Minibinder variants against an alphaproteobacterial AAA family ATPase

The target is an AAA family ATPase from Alphaproteobacteria.

Target sequence: MAPQPPDTRDTLVVNVFGGPGVGKSTFAATLFAALKRHHVCVELVTEVPKDRIWEGRPHAIHNKVTILGDQWGRIEIRLGKVDVVVCDGPVLLASVYASPDDPPCFHELVRWCHARPRRLDLRLERPPVAYDTYGRLESWEEAQAADQRVQALLAEVSGDAVWTVTDRDGDLPRIVEAVLARLPAPA

Starting binder sequence: MTAEEQARELAEGFVRGLLGFDEGEHLSDYVSEEEFRELARTAKSAAEFFFRAFDLAREARRRR

Modelled complex:
Amino acid sequence: MAPQPPDTRDTLVVNVFGGPGVGKSTFAATLFAALKRHHVCVELVTEVPKDRIWEGRPHAIHNKVTILGDQWGRIEIRLGKVDVVVCDGPVLLASVYASPDDPPCFHELVRWCHARPRRLDLRLERPPVAYDTYGRLESWEEAQAADQRVQALLAEVSGDAVWTVTDRDGDLPRIVEAVLARLPAPA
Amino acid sequence: MTAEEQARELAEGFVRGLLGFDEGEHLSDYVSEEEFRELARTAKSAAEFFFRAFDLAREARRRR
Repeated sequence: MAPQPPDTRDTLVVNVFGGPGVGKSTFAATLFAALKRHHVCVELVTEVPKDRIWEGRPHAIHNKVTILGDQWGRIEIRLGKVDVVVCDGPVLLASVYASPDDPPCFHELVRWCHARPRRLDLRLERPPVAYDTYGRLESWEEAQAADQRVQALLAEVSGDAVWTVTDRDGDLPRIVEAVLARLPAPA
Repeated sequence: MTAEEQARELAEGFVRGLLGFDEGEHLSDYVSEEEFRELARTAKSAAEFFFRAFDLAREARRRR
């Protein structure tokens, strides 16, 4: 394992976006492993477990902001210390799942956290589904709606800087190459 | 709820998540009421308010 130098690295955060059940965690883990094989000083930051919010009011703004702080903190403590963070719970998703009653300052905080580090934003496209819809129509409609909200938010915040992943096997080596190109040249 | 009270609640949650407060820790253990009102008066944005509250809490926690 490569040593972690002090806060001299220019950390790149690779965010893996997508709606529920699209396969964010699998793709993020696969990318993380591929970067490890290229000897990149990389860490994987996974989505914050939400089981602690079940002890309180699960939709209260306090719980959402606590989860945001936890999620961002896991990224923030690594900035400057590693070359790459691969994240399967990007902080920007907090705005996708926000309610209309959440205050505007919550969204400002989310965007500020998202914009803080250098980043590469990946959006996983949901594969076409032929027969899975018969038993899960309402779930499929909710997933499609979430996909649309993710896409719209990324278009607003990142514009054309979003990499849409349409062929995971084919895109993976290209993404690895793009990440390597964004790291400082070796001495 | 007033804008100030809402901002205070959000700062509590954000800093709690960021610093990993246990169930007995609160933002008020580290940031006094006077400091909090000063942040509310001087911060130029919501983001500045939250991160200055975080900095104060982190610094005070280290002194323990």

All structures and changes in binding described here are computed predictions, not measurements.

1. G17L, in the binder's first helix, is inferior by the score to the starting sequence, which remains the working design. G17 lies close enough to the target to form a backbone-to-backbone hydrogen bond with D70, whereas the leucine mutant cannot be placed reliably. Such a close approach probably leaves little room for a side chain.

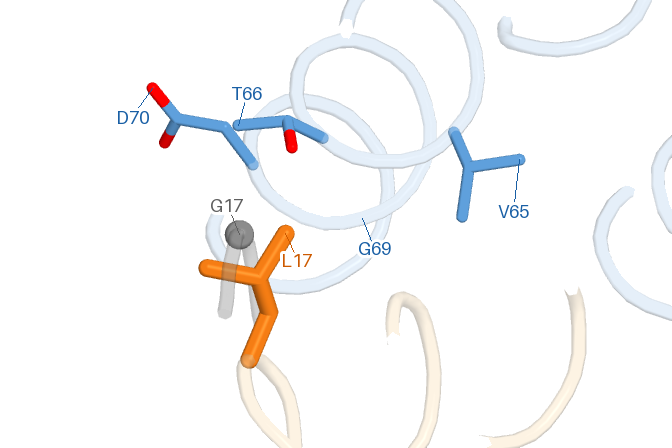
G17L beside target V65, T66, G69 and D70, with the old side chain in gray, the new one in orange and target residues in blue. Only one of the repeated predictions is pictured each time, with dashes for its possible hydrogen bonds; the text follows the consensus of the predictions, so the two can differ.

2. G17R is also expected to reduce affinity. Arginine could in principle pair with the target's D70, but no dependable binding mode emerges. Its bulk seems to outweigh any benefit from a complementary charge.

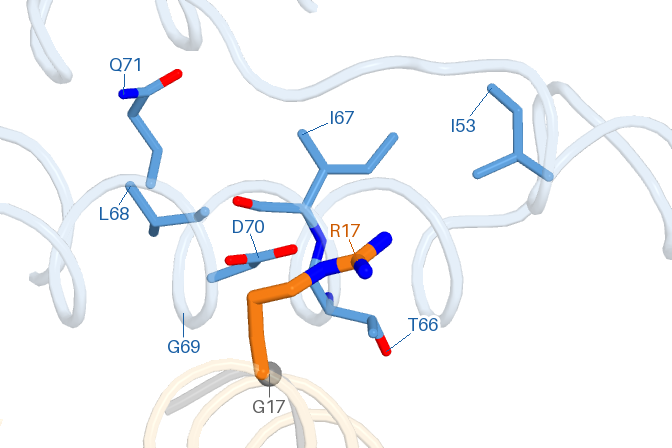
G17R laid onto the earlier design's pose, near target T66, G69, D70 and Q71.

3. G13L, one helical turn earlier, comes out inferior by the score. The backbone of G13 hydrogen bonds to target T66; with leucine there, the binder's position becomes uncertain. This may be a second place where the absence of a side chain lets the two helices meet.

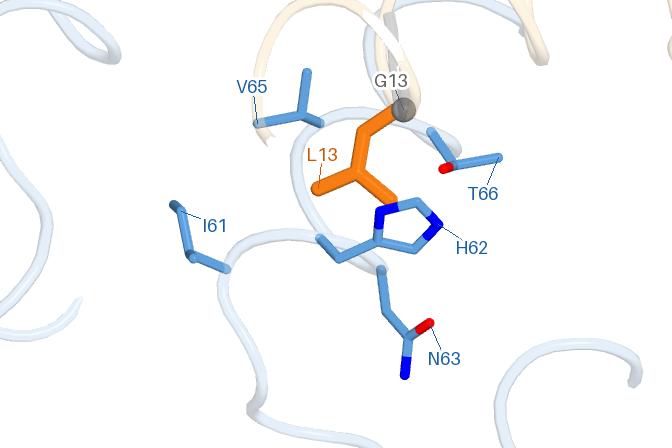
G13L superimposed on the earlier design's pose, with target H62, V65 and T66.

4. With F14L, affinity is expected to fall. F14 reaches from the first helix to target V65, G69, W72, L109 and C113, a largely hydrophobic pocket formed by two helical segments. The mutant gives no trustworthy complex, plausibly because leucine lacks the reach and flat face of the ring.

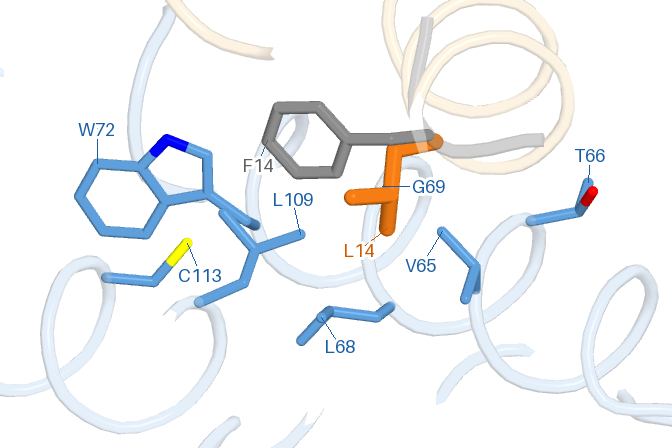
F14L laid onto the earlier design's pose, among target V65, G69, W72, L109 and C113.

5. L18V, also in the first helix, is far superior by the score and becomes the working design. Valine keeps the contacts leucine makes: a main-chain hydrogen bond with target G69 and packing against G69, W72 and G73. The gains appear in the binder's third helix, where A47 now meets target E108 and F54 meets target E76. A shorter side chain may suit this flat, glycine-rich surface and let the rest of the binder settle closer.

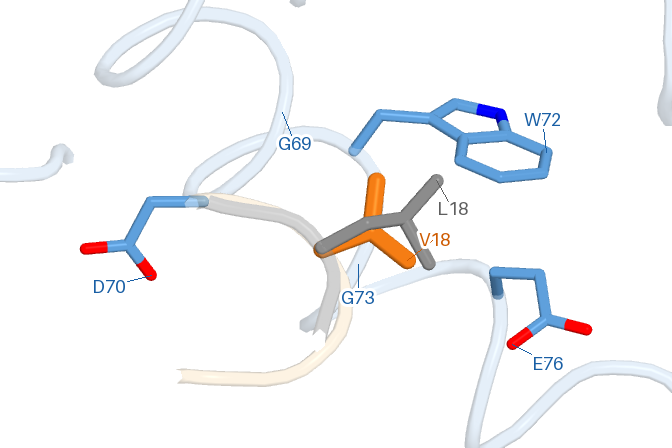
L18V against target G69, W72, G73 and E76.

6. V18I is expected to reduce affinity sharply, so valine stays. Its contacts with target G69, W72 and G73 give way to an uncertain binding mode. Both residues are hydrophobic and beta-branched and differ by only a methylene, which points to small size as valine's advantage.

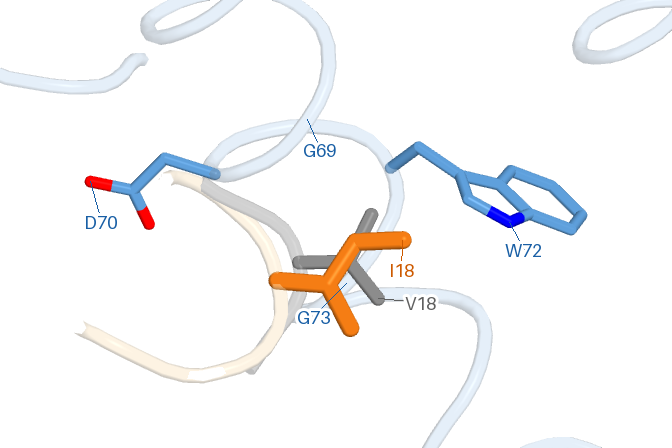
V18I with target G69, D70, W72 and G73.

7. A47Y, in the third helix, proves far inferior by the score. The alanine methyl rests against target E108 and W112, while the tyrosine mutant has no well-defined placement. A phenol ring is probably too large for the gap between these helices.

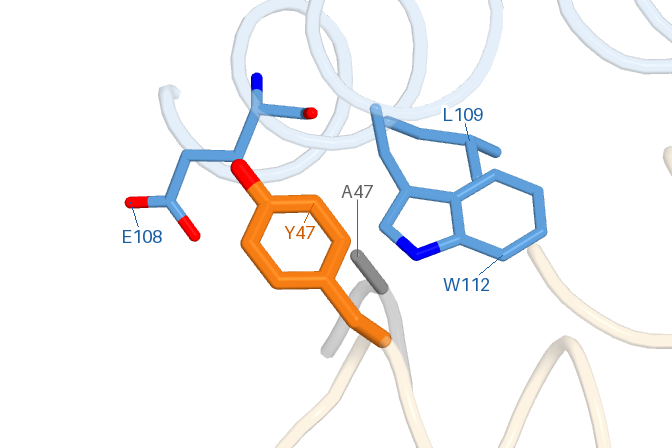
A47Y facing target E108, L109 and W112.

8. For G17Q, the prediction is a large reduction in affinity. Glycine still bonds to the backbone of target D70 in the working design, but the mutant cannot be positioned with confidence. A neutral polar side chain thus joins the hydrophobic and charged ones in losing to glycine, suggesting that the constraint is space.

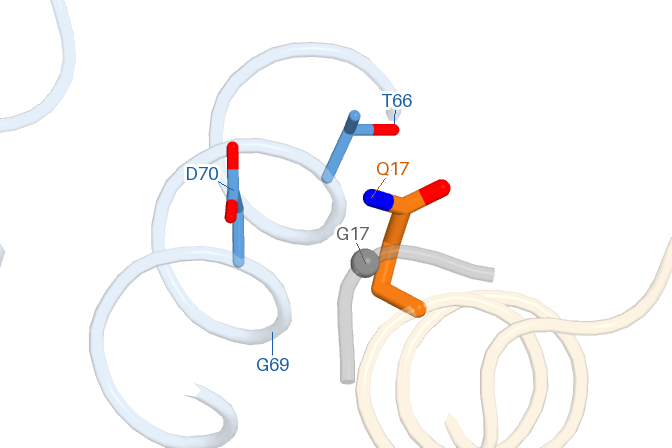
G17Q next to target T66, G69 and D70.

9. F50V, in the third helix, is expected to enhance affinity greatly and joins L18V in the working design. Valine touches target L109, as phenylalanine does. In the first helix, L10 gains contact with target C105 and F14 with target L68, although G17 loses its backbone bond to D70. Removing the ring may let the hydrophobic face seat more deeply, and that hydrogen bond appears dispensable.

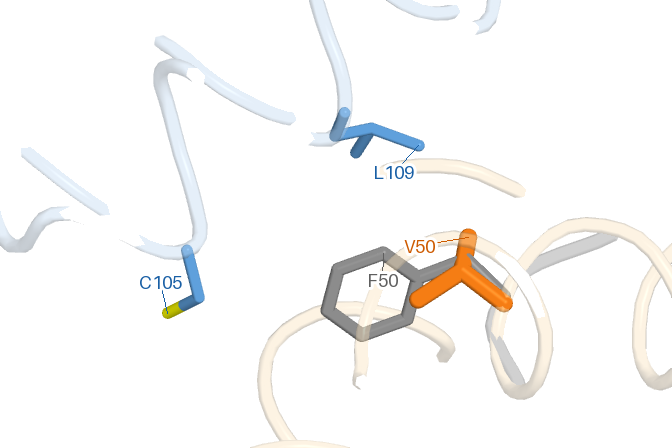
F50V alongside target C105 and L109.

10. By the score, F14Y is far inferior. Tyrosine retains target G69, W72, L109 and C113 and adds a hydrogen bond to W72, but loses V65 and L68. The third helix suffers too, as F51 parts from target W72 and R116, and F54 from E76. Accommodating a hydroxyl in this pocket seems to shift the binder, at a cost the new bond does not repay.

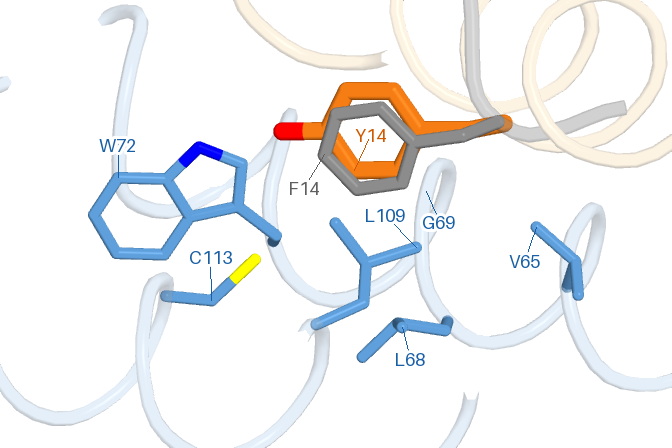
F14Y surrounded by target V65, L68, G69, W72, L109 and C113.

11. F54Y, in the third helix, is superior by the score and is carried forward with L18V/F50V. The ring still lies against target E76, and the residue now hydrogen bonds to it as well. A carboxylate is a good partner for a phenolic hydroxyl, so the gain likely comes from adding a polar interaction while preserving the packing.

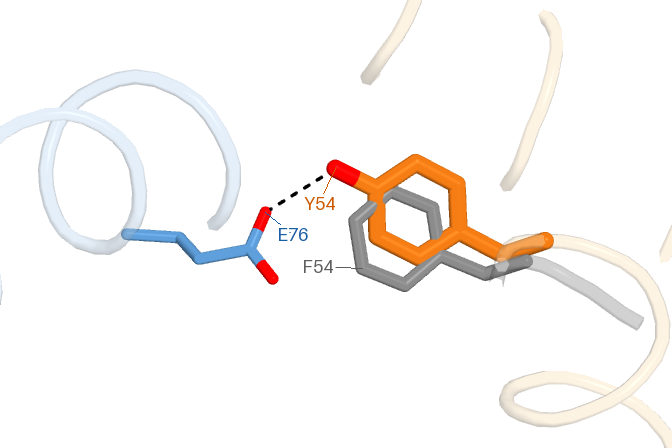
F54Y beside target E76.

12. A steep drop in affinity is expected for L10P, in the first helix. Leucine packs against target V65 and C105, whereas proline only grazes V65. Binder R16 loses target T66 and A47 loses target W112, though V18 recovers a backbone bond to G69 that the working design by now lacks. Proline offers less hydrophobic reach and, having no amide hydrogen, probably distorts the helix.

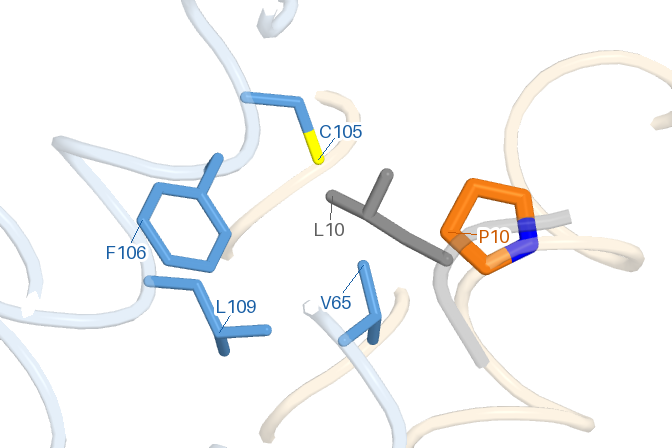
L10P near target V65, C105, F106 and L109.

13. F14T is far inferior to the working design by the score. Phenylalanine here contacts target L68, G69, W72, L109 and C113, and with threonine no convincing complex is found. A short, polar side chain presumably leaves much of the pocket empty.

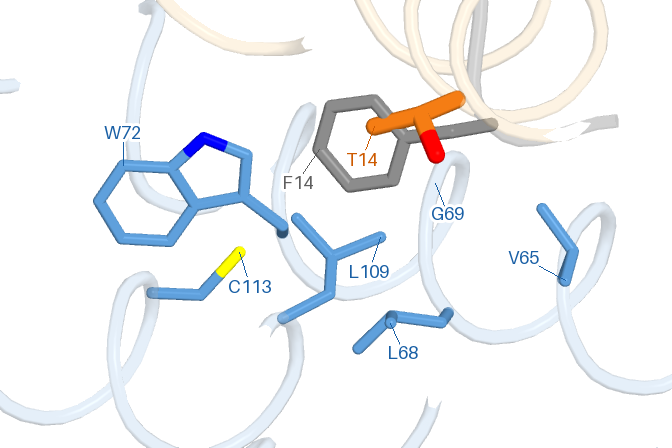
F14T amid target L68, G69, W72, L109 and C113.

14. G17L, now on the L18V/F50V/F54Y background, is expected to reduce affinity substantially. Glycine only brushes target T66, G69 and D70, and leucine packs against them, while V18 regains target W72. However, G13 loses its hydrogen bond to target T66, R16 its packing there, and A47 its contact with target W112. Binder R58 also comes near the similarly charged target R116. The leucine appears to act as a wedge, gaining local contact at the expense of the wider fit.

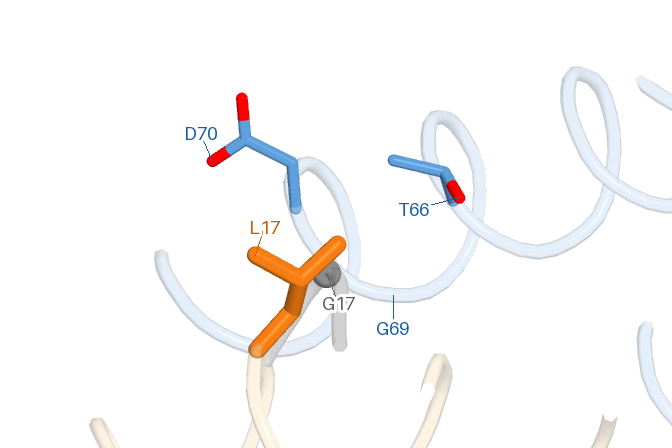
G17L against target T66, G69 and D70.

15. L10F turns out inferior by the score. The ring keeps leucine's partners, target V65 and C105, and extends to I61, F106 and the loop residue P103. These broader contacts do not explain the decline.

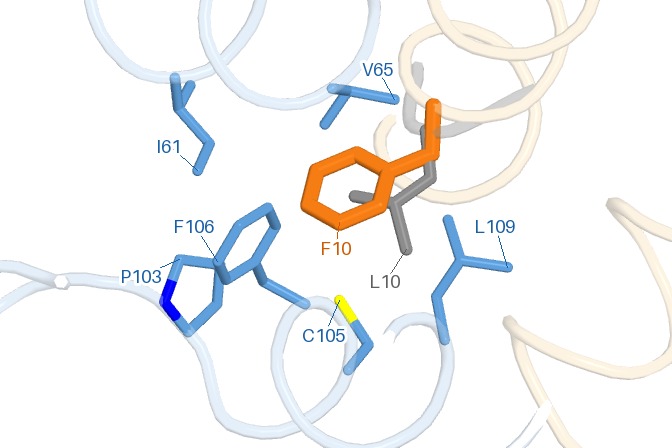
L10F with target I61, V65, P103, C105 and F106.

16. F14M is predicted to reduce affinity greatly. Methionine keeps target L68, G69 and W72 and picks up V65, but lets go of L109 and C113. It engages just one wall of the pocket, which suggests that spanning both is part of phenylalanine's value.

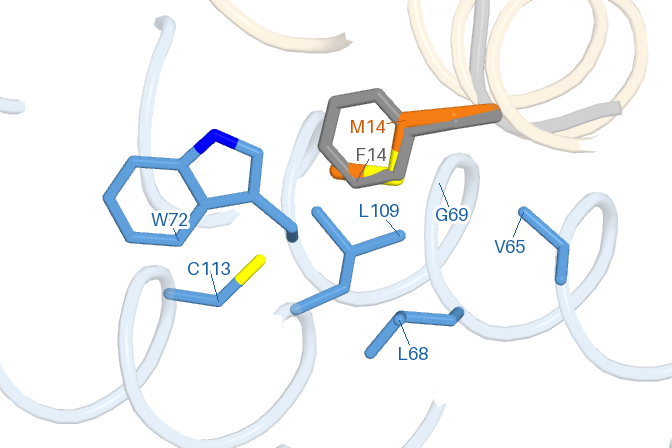
F14M among target V65, L68, G69, W72, L109 and C113.

17. F14K is likewise far inferior by the score. The ring's packing across target L68, G69, W72, L109 and C113 gives way to a complex too uncertain to interpret. Burying a charged amine among these uncharged residues would probably carry a heavy desolvation cost.

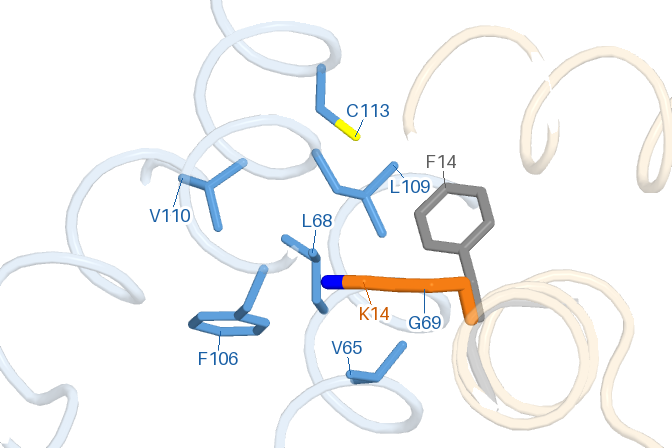
F14K laid onto the earlier design's pose, near target L68, G69, F106, L109 and C113.

The best design overall is L18V/F50V/F54Y, which is far superior to the start by the score and has a confidently predicted interface.

Final binder sequence: MTAEEQARELAEGFVRGVLGFDEGEHLSDYVSEEEFRELARTAKSAAEFVFRAYDLAREARRRR

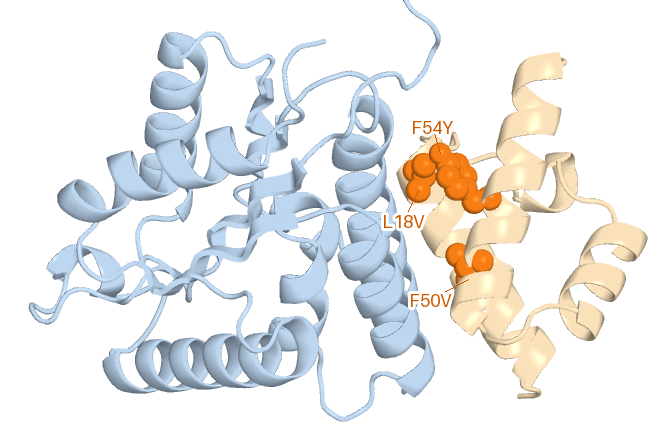
The whole final complex, with the target in pale blue, the binder in pale orange and the side chains of L18V/F50V/F54Y as orange spheres.

The predictions favor a binder whose first and third helices lie close against the target's helices. On the first, position 14 wants phenylalanine, bridging target L68, G69 and W72 on one side and L109 and C113 on the other; smaller, more flexible, hydroxylated and charged replacements all fare worse. Glycine is preferred at 13 and 17, opposite target T66 to D70, although only leucine was compared at 13. Position 18 favors valine over leucine or isoleucine against target G69, and position 10 favors leucine over proline or phenylalanine against target V65 and C105.

On the third helix, small hydrophobic residues are favored where the binder passes target E108, L109 and W112: alanine at 47 and valine at 50. F51, which was not varied, packs broadly over target W72, L109, W112, C113 and R116. Tyrosine at 54 supplies both packing and a hydrogen bond to target E76, which also forms a salt bridge with binder R58 in the final model. The predictions argue against added bulk at 13, 17, 18, 47 and 50, polar groups in the pocket around F14, and proline at 10, and they show that a new local contact can come with a poorer fit overall.